# Shaping a nanobody against ribonuclease VapC

Let's begin with a phenylalanine, flanked in sequence by a tyrosine and another phenylalanine. It sits on a helix of our target, the archaeal ribonuclease VapC, in a site that mixes oily and charged side chains.

Here is the target: MKGKESKLLDSSAWLSYFFGESKKIQAMVESEQLLYTSVISLFEIKRKFLREGIKDGSAALEFIKERSIVVELDEKIAEKAAAISVQKKLHAIDALIYATAIDSNAVLITGDRDFEGIDHAVVIK

And here is the starting nanobody: EVQLVESGGGLVQPGGSLRLSCAASGRTSYIFEMAWFRQAPGQEREFVAGIDVKDGDTLYADSVRGRFTNSRDNSKNTLYLQMNSLRAEDTAVYYCAATRYIRKDLVTDPSEYQYWGQGTLVTVSS

Structure prediction before any mutation:
């Protein structure tokens, strides 16, 4: 038994880290634990930084890529996400990110309350 | 974990110069801004100079602009403060600080900084 499960941080979790909004997420990021990130979350984070004029946005994205394993969206994840979206009534982007976490054997870490009550997802405010 | 160690403090006469160093170690890749603060006896800690460690953009307190220069040696993860034309009111403990927070502009509030050195004393006296 290897200890704690791997974690996948979505865009809301990463933004909470960079904006200083969660001590729990800070502890995860600053530890040695294995973290995953969906490529979709890179899109969401970059879009927010561009929209808000954040000058360090490129450096923040490079940190995510260095600190975590970025998981690409492939056919297996896409088809799994479609089933999850219907079964759990999740929006498309949420279902893709959740499917990425499941495919990576990781617990989804999110600030999005749409995941409350969903197994293998932990909502952190 | 980020550790910051200051050095270079000492006694200097008015009009003199001194260079402070701050060596950063540990996981420095998530640091976005470093700064110097200072605290004189009986005073609150005040911002002196800051630098965006990713693009080199700098900000100085009005009281030191033109006299102090912030610079960074990326190969050594070291921040420098060159202090020229020193005055008695520059006497203080100087602290190096770093923040992982992303903000639109360089920040001057000490509460925005998570990592602090232990400080180095600068005394300007005849």

Numbering is sequential along each chain, with no antibody scheme. Every structure and outcome here is computed, not measured.

Our phenylalanine is the target's Phe18. The binder's CDR3 loop lies along it, CDR1 meets the target's Ala59, Ala60 and Phe63, and CDR2 faces its Lys55 and Asp56. Each round changes the binder, starting from the running best.

## Round 1: Arg27→Leu + Ser29→Lys + Tyr115→Leu

In CDR1, Arg27 sits near the target's like-charged Arg67, and Ser29 grazes its Phe63 and Glu66. In CDR3, Tyr115 hydrogen-bonds to target Glu30.

Together, the changes are expected to hurt badly. No reliable complex emerges, so we cannot assign blame, though leucine cannot make tyrosine's hydrogen bond.

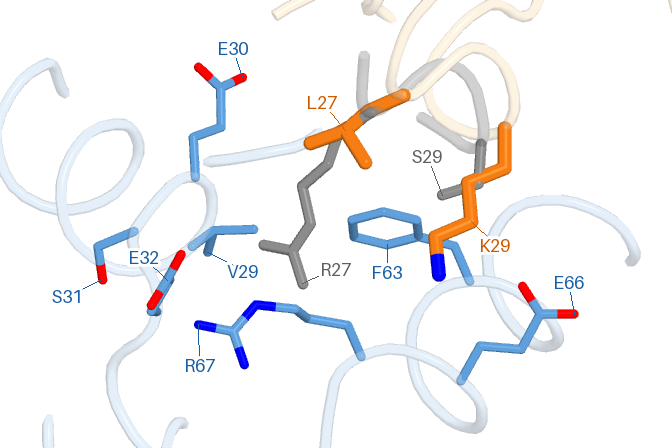
Arg27→Leu + Ser29→Lys, with old side chains gray, new ones orange, and target residues including Phe63, Glu66 and Arg67 blue. Throughout, dashed lines are the polar contacts of just the one model drawn; only those that persist from model to model count as bonds in the text.

## Round 2: Tyr30→Arg + Tyr101→Trp

CDR1's Tyr30 rests against target Phe63, and CDR3's Tyr101 against target Gly20.

This pair is expected to hurt, and we keep the starting design. The binder's placement is uncertain, but trading a ring for a charge beside Phe63 may be costly.

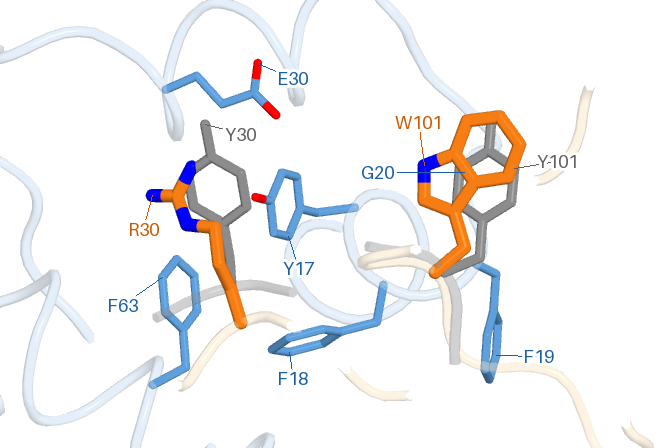
Tyr30→Arg + Tyr101→Trp, with target Gly20 and Phe63.

## Round 3: Asp55→Leu + Tyr101→Phe

CDR2's Asp55 forms a salt bridge with target Lys55, yet also lies near the target's negative Asp56. Binder Tyr101 covers target Gly20.

The changes are expected to help, and both carry forward. Leu55 now leans on Lys55, while Phe101 keeps the glycine contact. Relief of charge repulsion may outweigh the lost bridge, though neither change is tested alone.

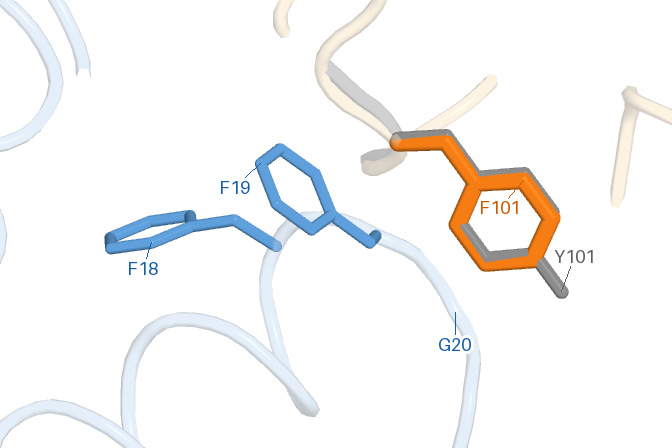
Tyr101→Phe beside target Phe18, Phe19 and Gly20.

## Round 4: Asp52→Arg + Tyr113→Phe

CDR2 has another acid near target Asp56, namely Asp52. CDR3's Tyr113 makes no lasting contact.

Here the pair is expected to help greatly, giving a new running best. Arg52 lies against target Lys55 and Asp56 and forms a salt bridge with the latter. Phe113 still has no steady partner, so the likely gain is repulsion turned into attraction, despite the positive lysine nearby.

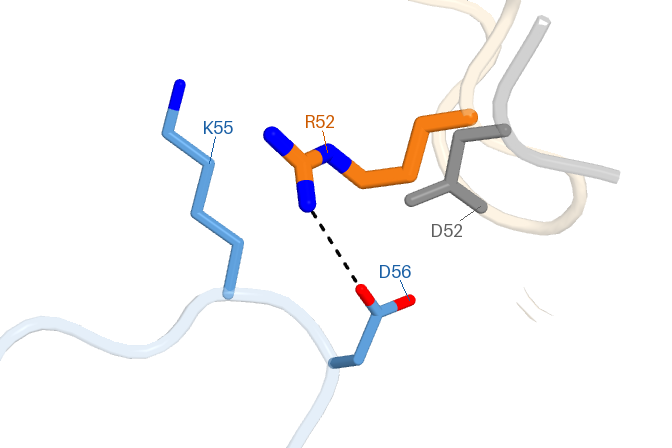
Asp52→Arg beside target Lys55 and Asp56.

## Round 5: Leu55→Asp + Phe101→His

The binder's Leu55 contacts target Lys55, and its Phe101 contacts target Gly20.

These changes are expected to hurt considerably. Asp55 only brushes the lysine, without recovering its bridge. His101 still meets Gly20, but binder Ile102 loses contact with target Ala60. Both changed positions may prefer nonpolar side chains.

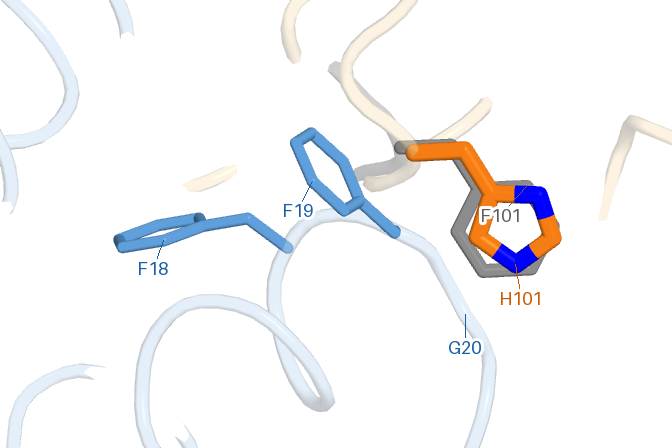
Phe101→His beside target Phe18, Phe19 and Gly20.

## Round 6: Phe32→His + Tyr115→Arg

CDR1's Phe32 nestles among the target's Phe18, Asp56, Ala59 and Ala60. Binder Tyr115 by now only skims target Glu30.

The combination is expected to hurt a great deal. His32 retains just Ala59 and Arg115 finds no stable partner, although binder Leu55 gains target Asp56. A smaller, more polar ring probably fills this largely oily patch poorly.

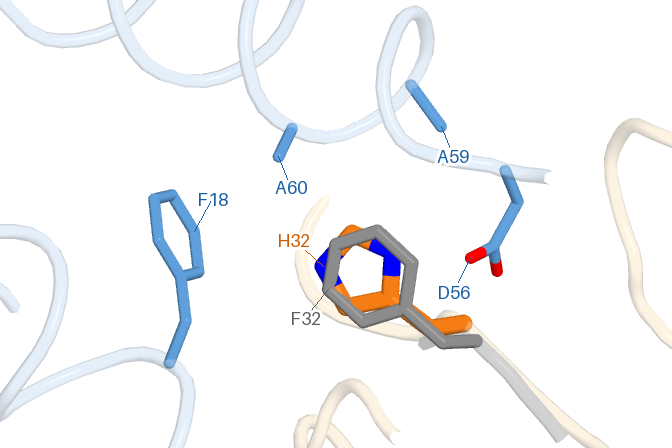
Phe32→His among target Phe18, Asp56, Ala59 and Ala60.

## Round 7: Tyr30→Trp + Arg100→Trp

Binder Tyr30 touches target Glu30 and Phe63. CDR3's Arg100 lies against the target's Tyr17 and Gln26, hydrogen-bonds to Gln26 and the Tyr17 backbone, and forms a salt bridge with Glu30.

Two tryptophans are expected to hurt severely, leaving no dependable arrangement. A plausible reason is that tryptophan cannot reproduce arginine's charged, polar network.

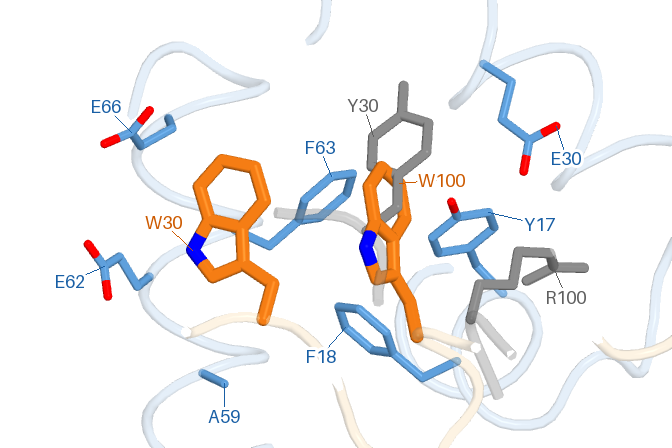
Tyr30→Trp + Arg100→Trp, with target Tyr17, Glu30 and Phe63.

## Round 8: Arg100→Phe + Phe101→Tyr + Arg103→Val

Within CDR3, Arg100 holds that same network, Phe101 covers target Gly20, and Arg103 hydrogen-bonds to the backbone of target Phe19.

This trio is expected to hurt heavily. The prediction settles on no clear complex, perhaps because neither arginine's replacement can donate a side-chain hydrogen bond.

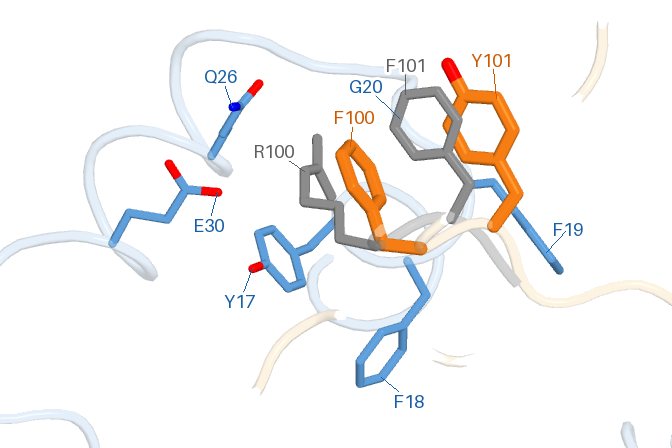
Arg100→Phe + Phe101→Tyr, with target Tyr17, Gly20, Gln26 and Glu30.

## Round 9: Lys54→Met + Arg100→Trp

CDR2's Lys54 rests on target Ala59, while binder Arg100 engages target Tyr17, Gln26 and Glu30.

Again the changes are expected to hurt badly, and the geometry is unresolved. Losing Arg100 is the recurring suspect, so we learn little about methionine.

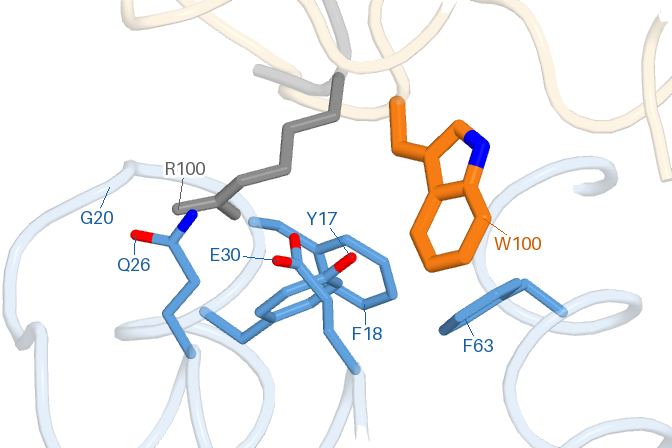
Arg100→Trp, with target Tyr17, Gln26 and Glu30.

## Round 10: Ser29→Gly + Tyr30→Asn + Phe32→Trp

Now look at CDR1. Ser29 grazes target Phe63 and Glu66, Tyr30 meets target Glu30 and Phe63, and Phe32 occupies the patch beside target Phe18.

All told, this is expected to help, and it becomes the running best. Asn30 hydrogen-bonds to target Tyr17 and Glu30 while staying against Phe63, which Gly29 only brushes. Trp32 keeps its predecessor's partners, though binder Ile102 loses target Ala60. The new bonds, the larger ring, or both may be responsible.

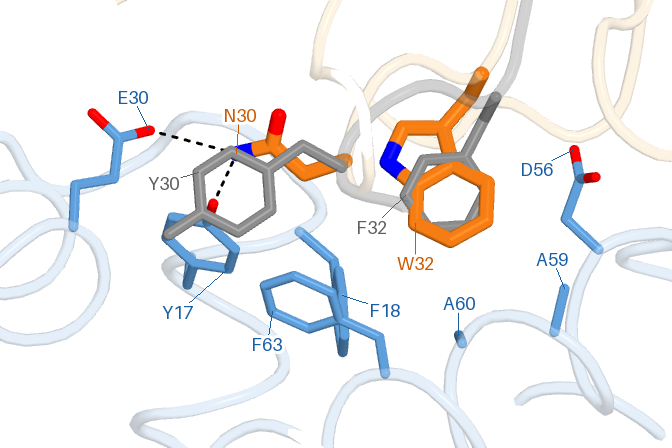
Tyr30→Asn + Phe32→Trp, with target Tyr17, Phe18, Glu30 and Phe63.

## Round 11: Arg27→Asn + Arg100→Trp

Both binder arginines now form salt bridges, Arg27 with target Glu32 and Arg100 with target Glu30.

Replacing them is expected to hurt sharply. There is no trustworthy structure to inspect, but this acidic stretch plausibly favors positive partners.

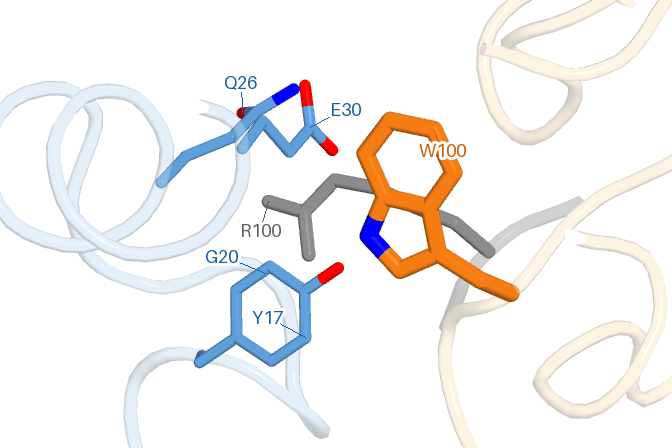
Arg100→Trp, with target Tyr17, Gly20, Gln26 and Glu30.

## Round 12: Arg27→Leu + Ile102→Thr

Binder Arg27 pairs with target Glu32. CDR3's Ile102 presses against target Phe18, and their backbones share a hydrogen bond.

The pair is expected to hurt greatly, with the binder's position left uncertain. Leucine cannot form a salt bridge, and threonine may be too polar beside that aromatic ring.

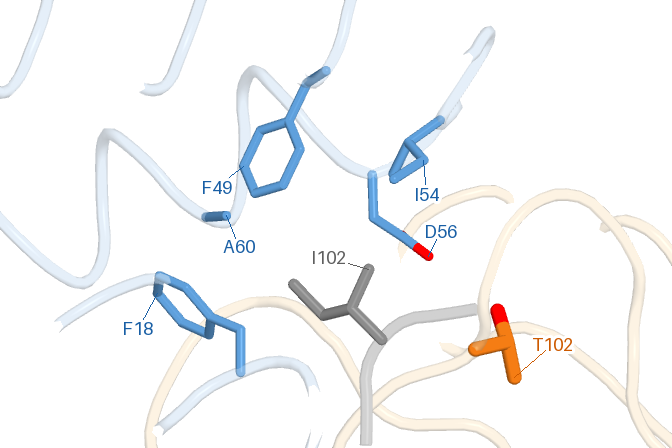
Ile102→Thr laid onto the earlier design's pose, with target Phe18, Phe49 and Ile54.

## Round 13: Asn30→Tyr + Glu33→Gln + Phe101→Leu

Binder Asn30 bonds to target Tyr17 and Glu30 and touches its Phe63. CDR1's Glu33 has no steady partner, and binder Phe101 covers target Gly20.

These changes are expected to help, and we carry all three forward. Tyr30 hydrogen-bonds to the backbone of target Val29 and lies against Val29, Glu30 and Phe63. Binder Trp32 now reaches Phe63 too. Gln33 remains unengaged and Leu101 only skims the target, so closer CDR1 packing seems the likeliest explanation.

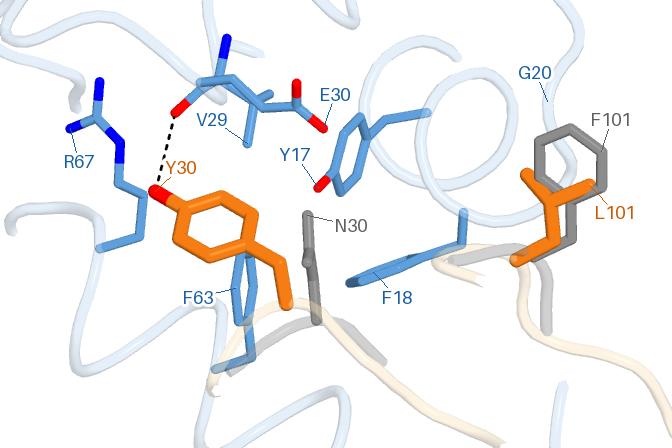
Asn30→Tyr + Phe101→Leu, with target Gly20, Val29, Glu30 and Phe63.

## Round 14: Tyr30→Glu + Leu101→Phe + Ile102→Lys

The binder's Tyr30 holds those new contacts, its Leu101 skims target Tyr17 through Gly20, and its Ile102 sits against target Phe18.

This set is expected to hurt severely and yields no convincing complex. Glutamate may repel target Glu30, while lysine would bring charge into oily surroundings.

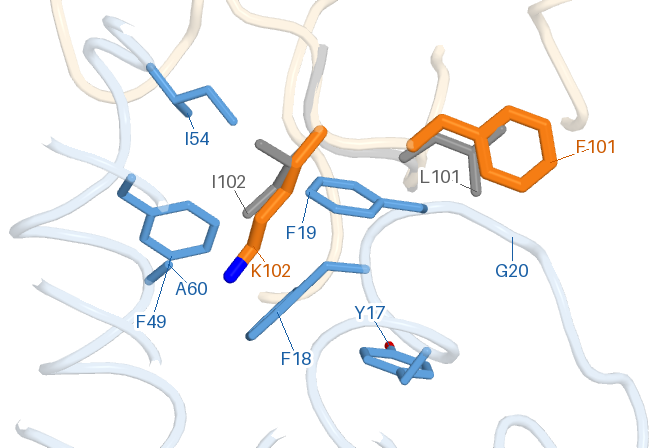
Leu101→Phe + Ile102→Lys laid onto the earlier design's pose, with target Phe18, Gly20 and Ile54.

## Round 15: Gly29→Asn + Ile102→Gly

Binder Gly29 lightly touches target Phe63, while binder Ile102 both packs against and bonds to target Phe18.

Changing them is expected to hurt a great deal. The placement is unreliable, but glycine removes the packing side chain and may loosen the loop.

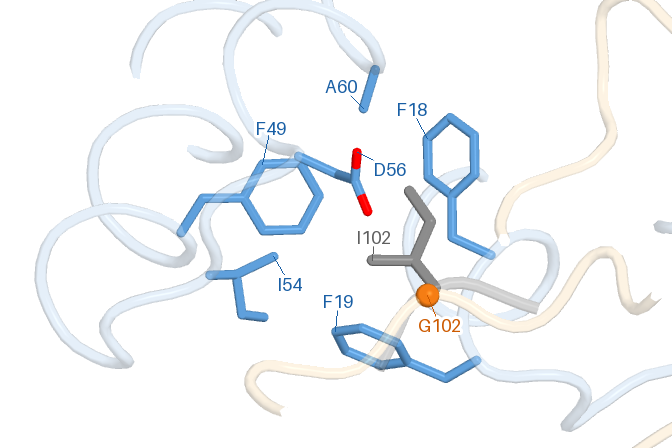
Ile102→Gly laid onto the earlier design's pose, with target Phe18, Phe49 and Ile54.

## Round 16: Leu55→Glu + Ile102→Val + Lys104→Asn

Binder Leu55 rests on target Lys55 and Asp56, and Ile102 on target Phe18. CDR3's Lys104 grazes target Glu52, Gly53 and Ile54.

On balance, the changes are expected to hurt. Val102 keeps the Phe18 contacts and adds target Phe19, while Asn104 meets Ile54 and bonds to the Lys55 backbone. Glu55, however, scarcely reaches Lys55. Lost packing and an acid near Asp56 may outweigh the gains.

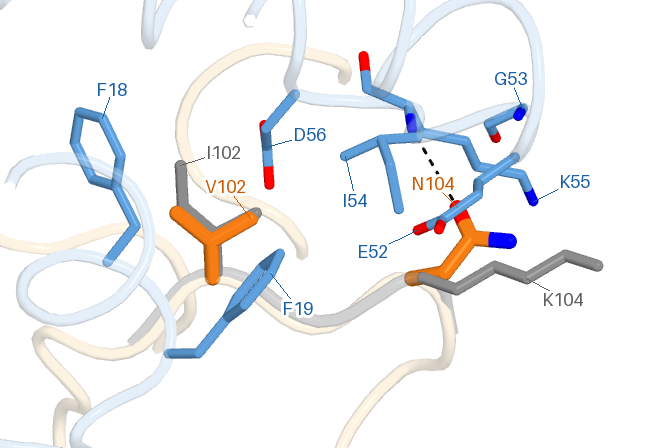
Ile102→Val + Lys104→Asn, with target Phe18, Phe19, Ile54 and Lys55.

## Round 17: Arg100→Tyr + Tyr115→Gln

Binder Arg100 still links target Tyr17, Gln26 and Glu30, and binder Tyr115 just brushes Glu30.

The pair is expected to hurt badly. Neither new residue makes a lasting contact, which again points to the lost arginine network.

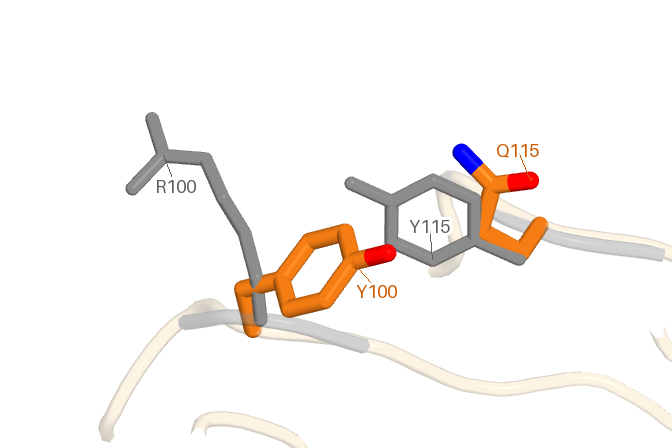
Arg100→Tyr + Tyr115→Gln, with the old binder laid onto the new pose and no target residue close enough to draw.

## Round 18: Tyr30→Ile + Trp32→Phe + Lys104→Asp

Binder Tyr30 bonds to the backbone of target Val29, Trp32 spans the patch from target Phe18 to Phe63, and Lys104 skims the loop around target Gly53.

These changes are expected to hurt, so the running best stands. Ile30 packs against target Tyr17, Phe18 and Phe63 without the Val29 bond, and Phe32 no longer reaches Phe63. The Asp104 backbone bonds to target Lys55. Binder Arg27 gains bonds to the target backbone at Val29 and Ser31, but approaches its like-charged Arg67. The smaller CDR1 side chains may cost more than the new bonds repay.

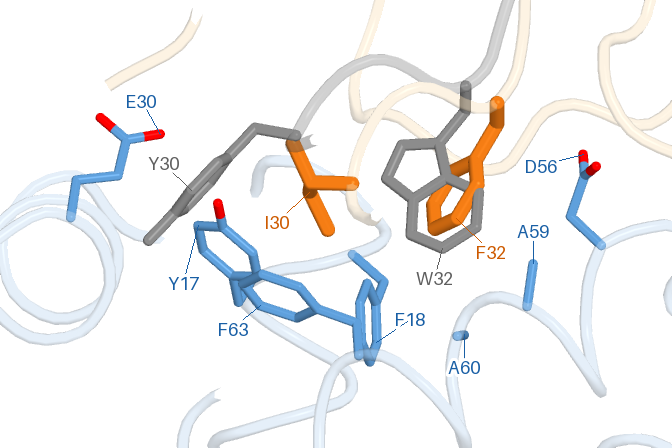
Tyr30→Ile + Trp32→Phe, with target Tyr17, Phe18, Ala59 and Phe63.

## What this target wants

The best design overall comes from round 13. It has a confidently modelled interface and is predicted to bind far better than the start. Its net changes are Ser29→Gly + Phe32→Trp + Glu33→Gln + Asp52→Arg + Asp55→Leu + Tyr101→Leu + Tyr113→Phe.

Here is its sequence: EVQLVESGGGLVQPGGSLRLSCAASGRTGYIWQMAWFRQAPGQEREFVAGIRVKLGDTLYADSVRGRFTNSRDNSKNTLYLQMNSLRAEDTAVYYCAATRLIRKDLVTDPSEFQYWGQGTLVTVSS

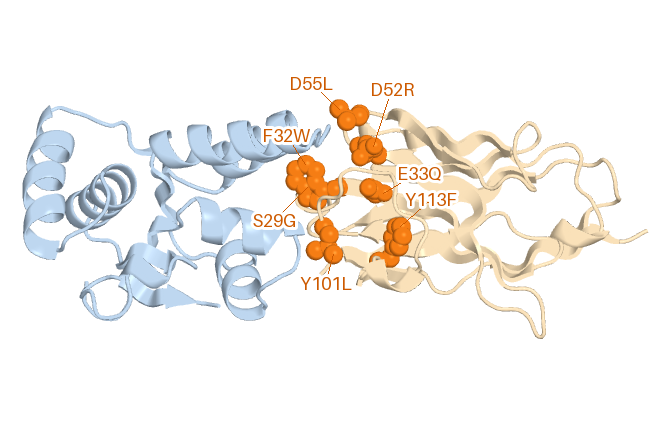
The final complex, with the target pale blue, the binder pale orange, and side chains that differ from the start as orange spheres.

Since changes always come in groups, our lessons are inferences. In CDR3, the predictions favor Arg100 facing target Tyr17, Gln26 and Glu30, a branched hydrophobic residue at 102 against target Phe18, and Arg103 bonding to the backbone of target Phe19.

In CDR1, they favor a large aromatic at 32 over target Ala59 and Ala60, a residue at 30 that both packs and hydrogen-bonds, and Arg27 near target Glu32. In CDR2, they favor Arg52 and Leu55 opposite target Asp56 and Lys55.

What they disfavor in the binder is an acid at 52 or 55, histidine at 32, an aromatic in place of Arg100, and a polar residue or glycine at 102.